# Fitting a Helical Minibinder to an HxlR-Type Protein

The starting design is a 65-residue minibinder that lays two helices against its target, an HTH hxlR-type domain-containing protein from Gammaproteobacteria. The target sequence shown may be a single domain of that protein.

Target sequence: MKWHELGEMNCPIARTLSIFGDRWTLLIIRNAFMKTRRFDDFQKQLGITRHLLTERINRLVEQKIFEKVLYHEAPKRYEYKLTEKGLALYPIIVTMSTWGNIWQNENKQFPELRYLHKNCGQLTSPSLTCDCCKQPIDARQMSPVYVSGEE

Starting design: NLSRKERLKLLDKRFKAFDKWLAKYQERYYEIKDAGLATEEQRKRYEELIAEYDRRYKAKEKAFQ

This is the structural model for those sequences.
Amino acid sequence: MKWHELGEMNCPIARTLSIFGDRWTLLIIRNAFMKTRRFDDFQKQLGITRHLLTERINRLVEQKIFEKVLYHEAPKRYEYKLTEKGLALYPIIVTMSTWGNIWQNENKQFPELRYLHKNCGQLTSPSLTCDCCKQPIDARQMSPVYVSGEE
Amino acid sequence: NLSRKERLKLLDKRFKAFDKWLAKYQERYYEIKDAGLATEEQRKRYEELIAEYDRRYKAKEKAFQ
């Protein structure tokens, strides 16, 4: 599989895509954020074969994005829960949703997905800002720079 | 001559082979569909295969009850 070769690159985006650069894996993660935990529920929601789903879920467990949790002993039954590493993917999901509300919603034919931020009580569409000056991220005003972790 | 246990084992083996084969077919189908290249014939064939998969899975689950 060519996806694992992407993870060997120096680029952090390419390393991320080695985990969920296919059609199905990010949709599995999306459904996990919507409280799906059981294999058969993932399969029904996504309409994929059990072999394909097994392959993707095993990779998420290997990458420590999912944790396989026994919840019933006889017969043994498992759930798949997001780890702290997995929960850290939430801003990516939200940013994709925000972009899709605007750019993949011609004539506003689809309902918008917005987010209730429990801390402030507001229904929001989160955006990215510079952590130093709080200005919105503007692609024309950014330059990527690789930095050493030695400092 | 085959026992119930042996027939169920054979059924499971056959389903797993079909499941694995269809997973590859499904990946390729969505590659061509996402590229806008899937024909109506390919779409209908894919839907037939998914319906057959569902039938075999349900039959296997019923037999293992």

The binder's first helix supplies most of the contacts. Its Asp19 and Gln26 hydrogen bond to the target's backbone along the stretch from Gly47 to His51, where a loop leads into a helix. Between them, binder residues Lys20, Leu22 and Ala23 rest against the target's Thr49, His51 and Leu52. Farther along, the binder's Glu27 pairs with target Arg56, its Tyr30 lies against target Arg23 and Trp24, and its Asp34 forms a salt bridge with Arg23. From the second helix, Tyr53 and Tyr57 reach the target's Arg50.

All structures and binding effects described here are computed, and however plausible they seem, none has been measured. Each candidate carries one substitution in the binder and is compared with the template, the best design up to that point.

## Ala23 to Ser

Changing Ala23 to Ser in the first helix makes computed binding go up. The alanine touches the target's His51 and Leu52, and the serine keeps both while also reaching Thr49. Serine is only a hydroxyl group larger, so it probably fills a little spare room beside a polar neighbor without crowding the site. This candidate becomes the template.

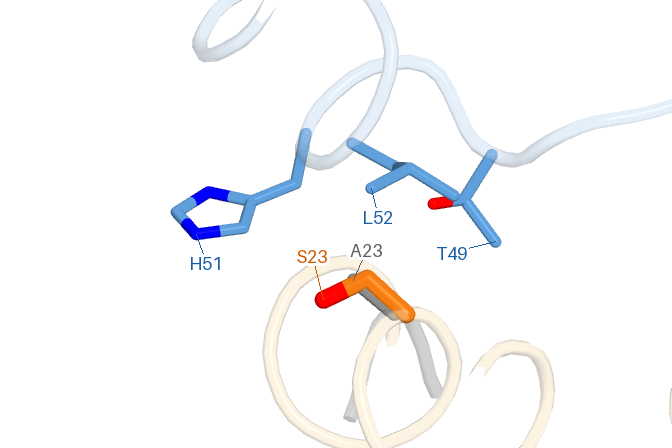
Ala23 to Ser beside target Thr49, His51 and Leu52, with the old side chain in gray, the new one in orange and the target's residues in blue. Only one of the repeated predictions is pictured each time, with dashes for its possible hydrogen bonds; the text goes by what most predictions agree on, which may be fewer bonds.

## Asp54 to Gly

Replacing Asp54 with Gly in the second helix is predicted to be very harmful. Neither residue holds a steady contact with the target, and the neighboring Tyr53 even gains a hydrogen bond to target Gln43, so the contacts do not explain the loss. Glycine makes a backbone more flexible and may weaken the helix that presents Tyr53 and Tyr57. The template keeps Asp54.

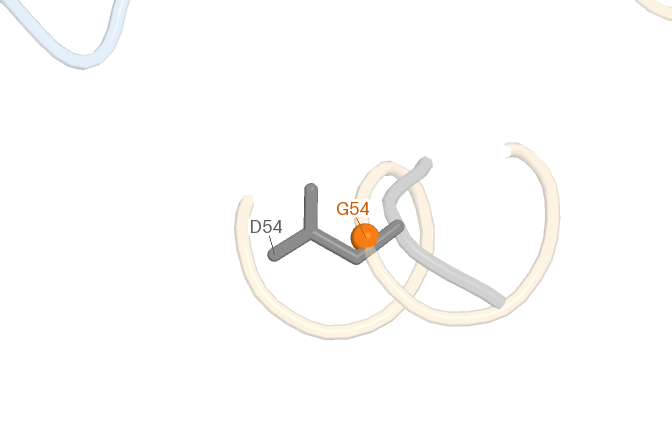
Asp54 to Gly, with no target residue near enough to be drawn.

## Leu22 to Ser

The substitution of Leu22 to Ser is predicted to be harmless, though it brings no gain. Leucine leans from the first helix onto the target's Thr49, whereas the shorter serine only grazes it. That hydrophobic contact appears to contribute little by itself. With no advantage to the change, Leu22 stays.

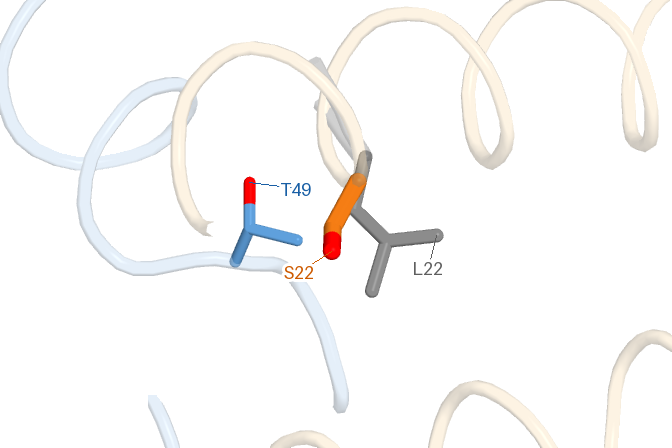
Leu22 to Ser next to target Thr49.

## Leu22 to Gln

With Leu22 changed to Gln, computed binding goes down sharply. The leucine's contact with target Thr49 gives way to a complex that cannot be modelled reliably, so there are no new contacts to read. Since serine is tolerated, neither polarity nor the loss of leucine is a sufficient explanation. A longer polar side chain may be hard to accommodate here, and the template retains leucine.

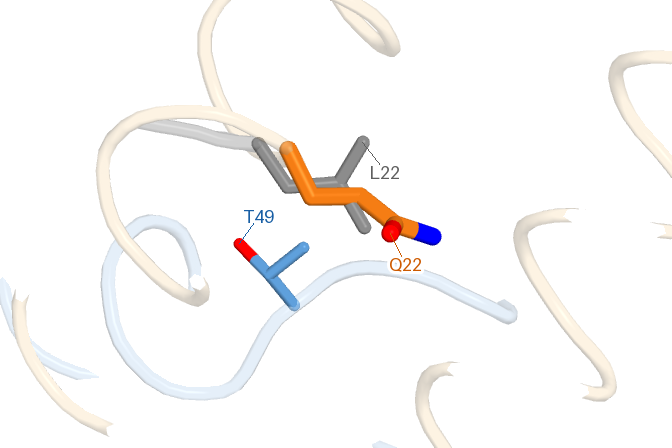
Leu22 to Gln, shown with target Thr49.

## Tyr57 to Trp

The candidate carrying Tyr57 to Trp scores above the template. Tyrosine, on the second helix, both lies against the target's Arg50 and hydrogen bonds to it, while tryptophan keeps only the packing. A broad, electron-rich indole ring is a good partner for arginine, and the larger surface plausibly outweighs the lost bond. Trp57 is carried forward alongside Ser23.

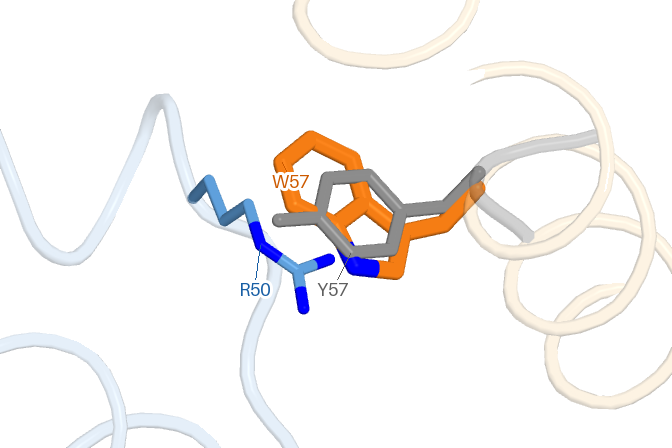
Tyr57 to Trp against target Arg50.

## Glu31 to Asp

Shortening Glu31 to Asp is expected to help. The glutamate has no lasting contact with the target, but the aspartate forms a salt bridge with Arg23 in a target loop. One turn back along the first helix, the binder's Glu27 also gains a salt bridge to Arg23 and a hydrogen bond to target Trp24.

Because the charge is unchanged, the benefit probably comes from geometry, with the shorter side chain holding its carboxylate where the arginine can settle among the binder's acidic groups. Asp31 joins the template.

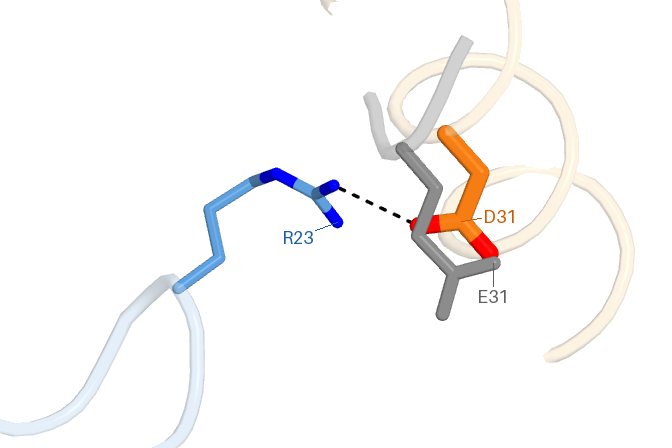
Glu31 to Asp near target Arg23.

## Asp19 to Glu

Lengthening Asp19 to Glu is expected to hurt badly. The aspartate nestles against the target's Arg50 and His51 and hydrogen bonds to the backbone of both. Glutamate stays with His51 and touches Thr49, but lets go of Arg50. Other binder residues shift too: Lys20 and Ser23 lose their packing on His51, Ser23 trades packing on Thr49 for a hydrogen bond, and Glu27 comes to rest on target Trp24.

Backbone groups at the start of a helix are good partners for a carboxylate, but they have little freedom to move. The extra methylene seems to overshoot them and disturb the surrounding fit. Asp19 is retained.

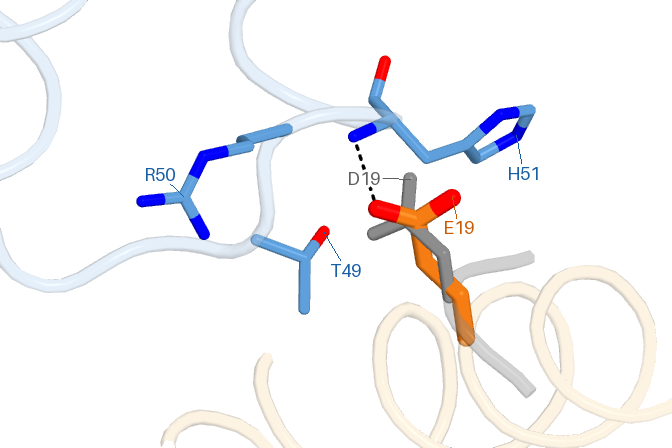
Asp19 to Glu among target Thr49, Arg50 and His51.

## Tyr53 to Leu

When Tyr53 is changed to Leu, the candidate scores far below the template. In the template, this second-helix tyrosine lies against target Thr49 and hydrogen bonds to both the backbone and the side chain of Arg50. Leucine preserves the Thr49 contact, but it is shorter and has no hydroxyl to offer. Hydrophobic bulk alone appears insufficient at this position, and the tyrosine remains.

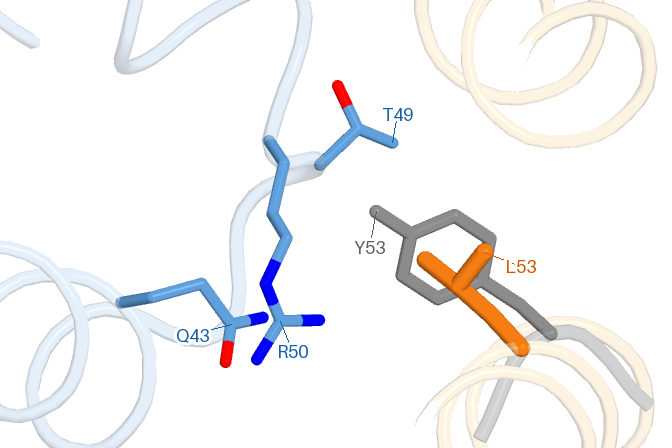
Tyr53 to Leu with target Gln43, Thr49 and Arg50.

## Tyr30 to Phe

Changing Tyr30 to Phe leaves computed binding about level. Both rings extend from the first helix to lie against the target's Arg23 and Trp24. The tyrosine makes no hydrogen bond to the target, so removing its hydroxyl presumably costs little, and the ring seems to do the work. The template continues with Tyr30.

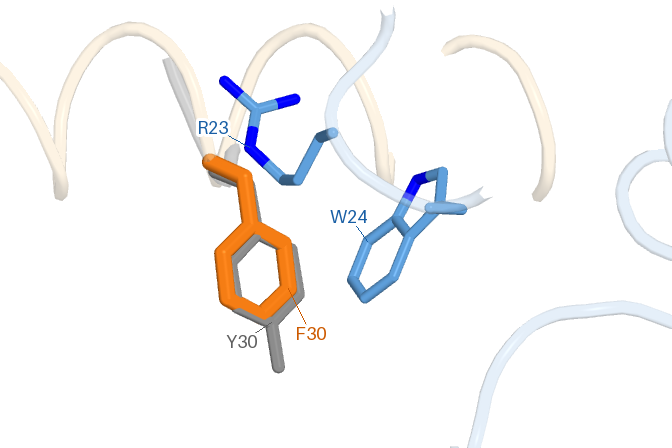
Tyr30 to Phe against target Arg23 and Trp24.

## Tyr46 to Asn

The substitution of Tyr46 to Asn is predicted to be severely harmful. Tyrosine only brushes the target's Gly47 from the second helix, yet with asparagine the prediction yields no dependable arrangement of the two proteins. So faint a contact does not account for the result. The large ring may instead support the binder's own fold, a role that a small polar residue would fill poorly. Tyr46 is kept.

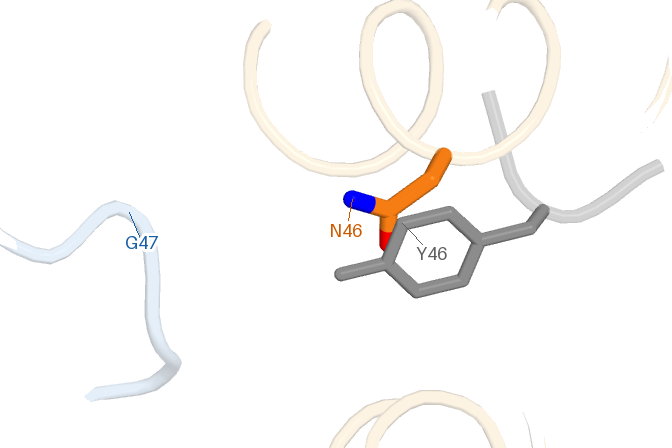
Tyr46 to Asn near target Gly47.

## Asp34 to Arg

Reversing the charge by changing Asp34 to Arg makes computed binding go down. At the far end of the first helix, the aspartate forms a salt bridge with the target's Arg23. Arginine removes that pairing and sets a positive charge beside another, so repulsion is a likely contributor. The candidate is set aside.

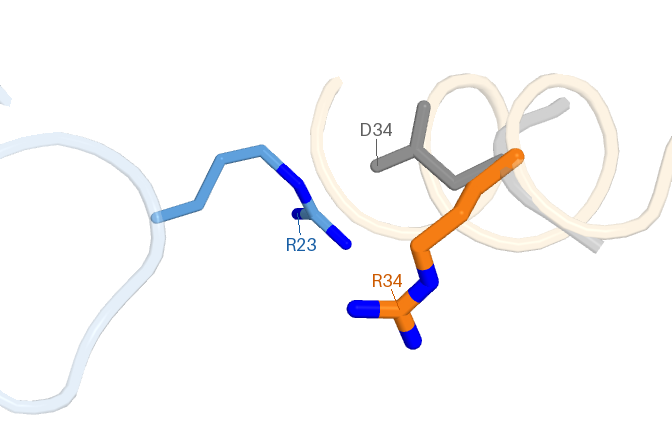
Asp34 to Arg beside target Arg23.

## Glu27 to Ile

Replacing Glu27 with Ile is expected neither to help nor to hurt. The glutamate forms salt bridges with target Arg23 and Arg56, hydrogen bonds to Trp24 and packs against Leu52. Isoleucine retains only the Leu52 contact. Elsewhere in the binder, Asp31 loses its bridge to Arg23 and Lys33 comes near that like-charged residue, while Glu61 is no longer close to the target's acidic Asp40.

Exposed salt bridges often yield little net energy, because the charges must give up water to form them. Hydrophobic contact with Leu52, and perhaps the relief near Asp40, may offset what is lost. Glu27 stays in the template.

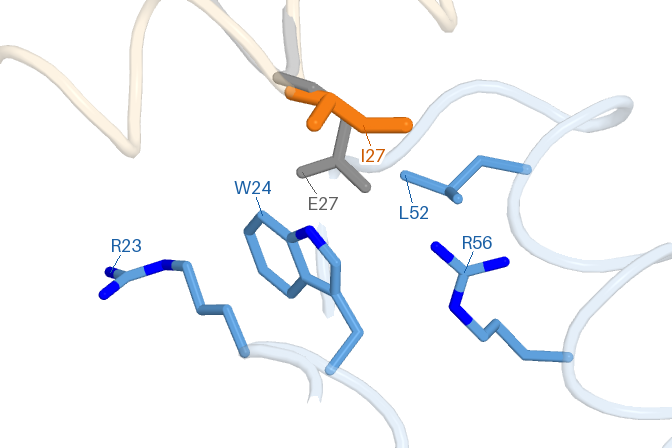
Glu27 to Ile among target Arg23, Trp24, Leu52 and Arg56.

## Lys20 to His

The candidate with Lys20 changed to His scores about even with the template. Lysine rests on the target's His51 from the first helix, and histidine keeps that contact while adding a hydrogen bond. The new bond may do little more than replace one to water, which would explain the lack of benefit. Lys20 is left in place.

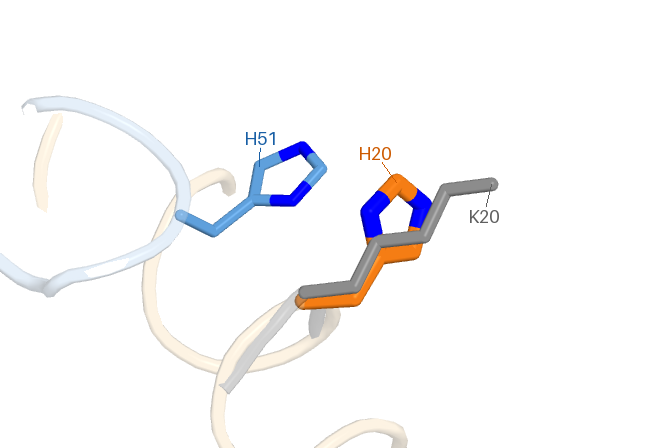
Lys20 to His next to target His51.

## Asp34 to Gln

Changing Asp34 to Gln is predicted to be harmless, with no clear improvement. The salt bridge to target Arg23 becomes a hydrogen bond, and the glutamine also packs against the arginine. Taken with the arginine variant at this position, the result suggests that a negative charge is optional here, whereas a positive one is unwelcome. The template holds on to Asp34.

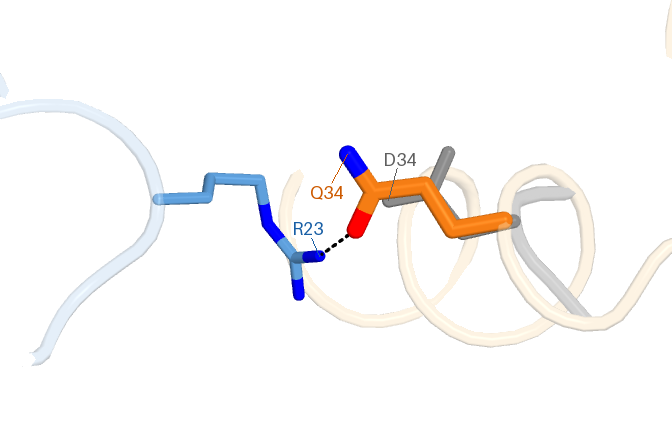
Asp34 to Gln beside target Arg23.

## Asp19 to Tyr

With Asp19 changed to Tyr, computed binding goes down steeply. The aspartate fits against the backbone of target Arg50 and His51, while the tyrosine variant settles into no trustworthy bound position. A bulky ring is unlikely to reproduce that close polar fit. As glutamate also fares poorly, the site appears to need a short hydrogen bond acceptor, and Asp19 stays.

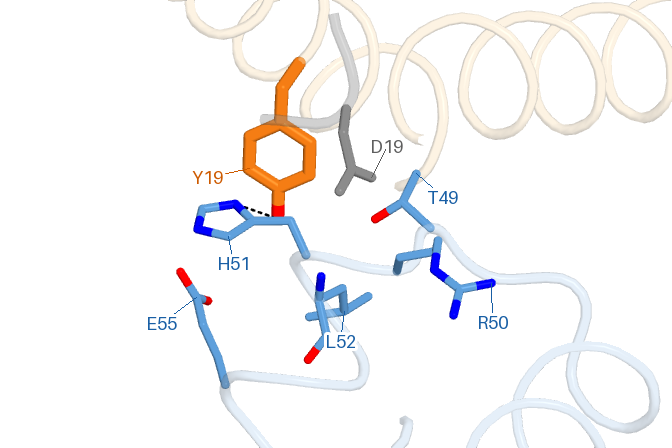
Asp19 to Tyr with target Thr49, Arg50, His51, Leu52 and Glu55.

## Gln26 to Val

The substitution of Gln26 to Val is expected to hurt considerably. Glutamine reaches from the first helix into the target's loop, hydrogen bonding to the backbone of Gly47 and Thr49 and resting on Ile48. Valine cannot make these bonds and touches target Trp24 and Leu52 instead. The binder's Asp19 also loses its hold on Arg50, and Ser23 exchanges packing on Thr49 for a hydrogen bond.

The glutamine therefore seems to help position the whole helix, which the new hydrophobic contacts do not achieve. Gln26 is retained.

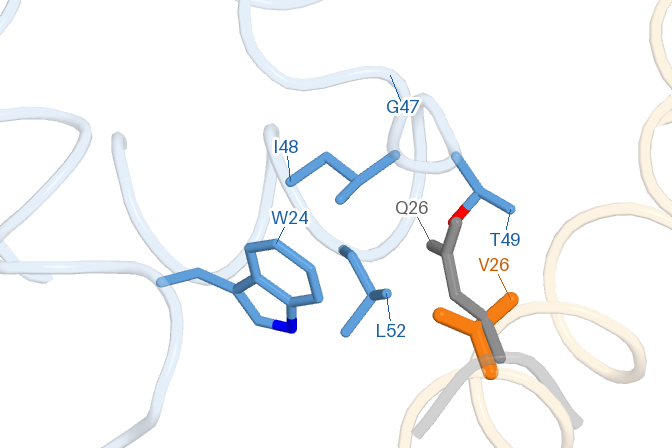
Gln26 to Val among target Trp24, Gly47, Ile48, Thr49 and Leu52.

## Glu27 to His

Changing Glu27 to His yields a candidate that scores well below the template, by a wide margin. The glutamate's contacts with target Arg23, Trp24, Leu52 and Arg56 are reduced to a glancing touch on Arg56. Lost charge cannot be the whole reason, because isoleucine is tolerated. Isoleucine, however, still packs against Leu52, whereas histidine seems to give up the polar network with nothing in return. The template keeps Glu27.

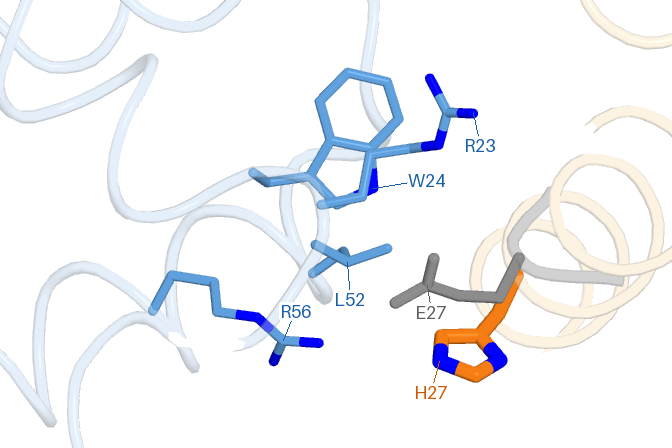
Glu27 to His among target Arg23, Trp24, Leu52 and Arg56.

## The resulting design

The best design combines Ala23 to Ser, Glu31 to Asp and Tyr57 to Trp. Its computed binding is far above that of the starting design, and its interface is predicted with confidence, although binder Glu61 still lies near the like charge of target Asp40.

Final design: NLSRKERLKLLDKRFKAFDKWLSKYQERYYDIKDAGLATEEQRKRYEELIAEYDRRWKAKEKAFQ

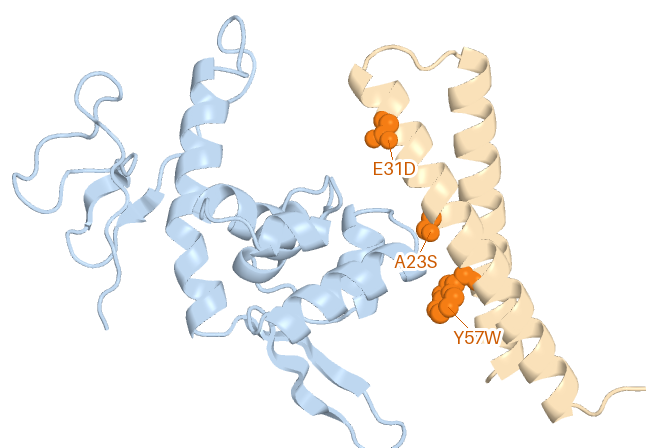
The whole final complex, with the target in pale blue, the binder in pale orange and the side chains that differ from the start as orange spheres.

## What this target wants from a binder

The predictions favor precise hydrogen bonding to the target's backbone from Gly47 to His51. The binder supplies it through a short carboxylate at position 19, a long amide at 26 and a tyrosine at 53, and every replacement tried at these positions is predicted to be very costly. Around them, the preferred side chains are a small serine at 23 and a broad tryptophan at 57, against target Arg50.

Near the target's Arg23 and Trp24, the predictions favor aspartate at binder position 31 and accept either tyrosine or phenylalanine at 30. Position 34 can be acidic or a neutral amide, and position 27 can be glutamate or isoleucine, both of which reach target Leu52. Position 20 accepts lysine or histidine, and position 22 leucine or serine.

The predictions argue against a longer side chain at 19, a positive charge at 34, histidine at 27 and glutamine at 22. They also favor keeping Tyr46 and Asp54, which have little or no contact with the target but may maintain the shape that the rest of the interface depends on.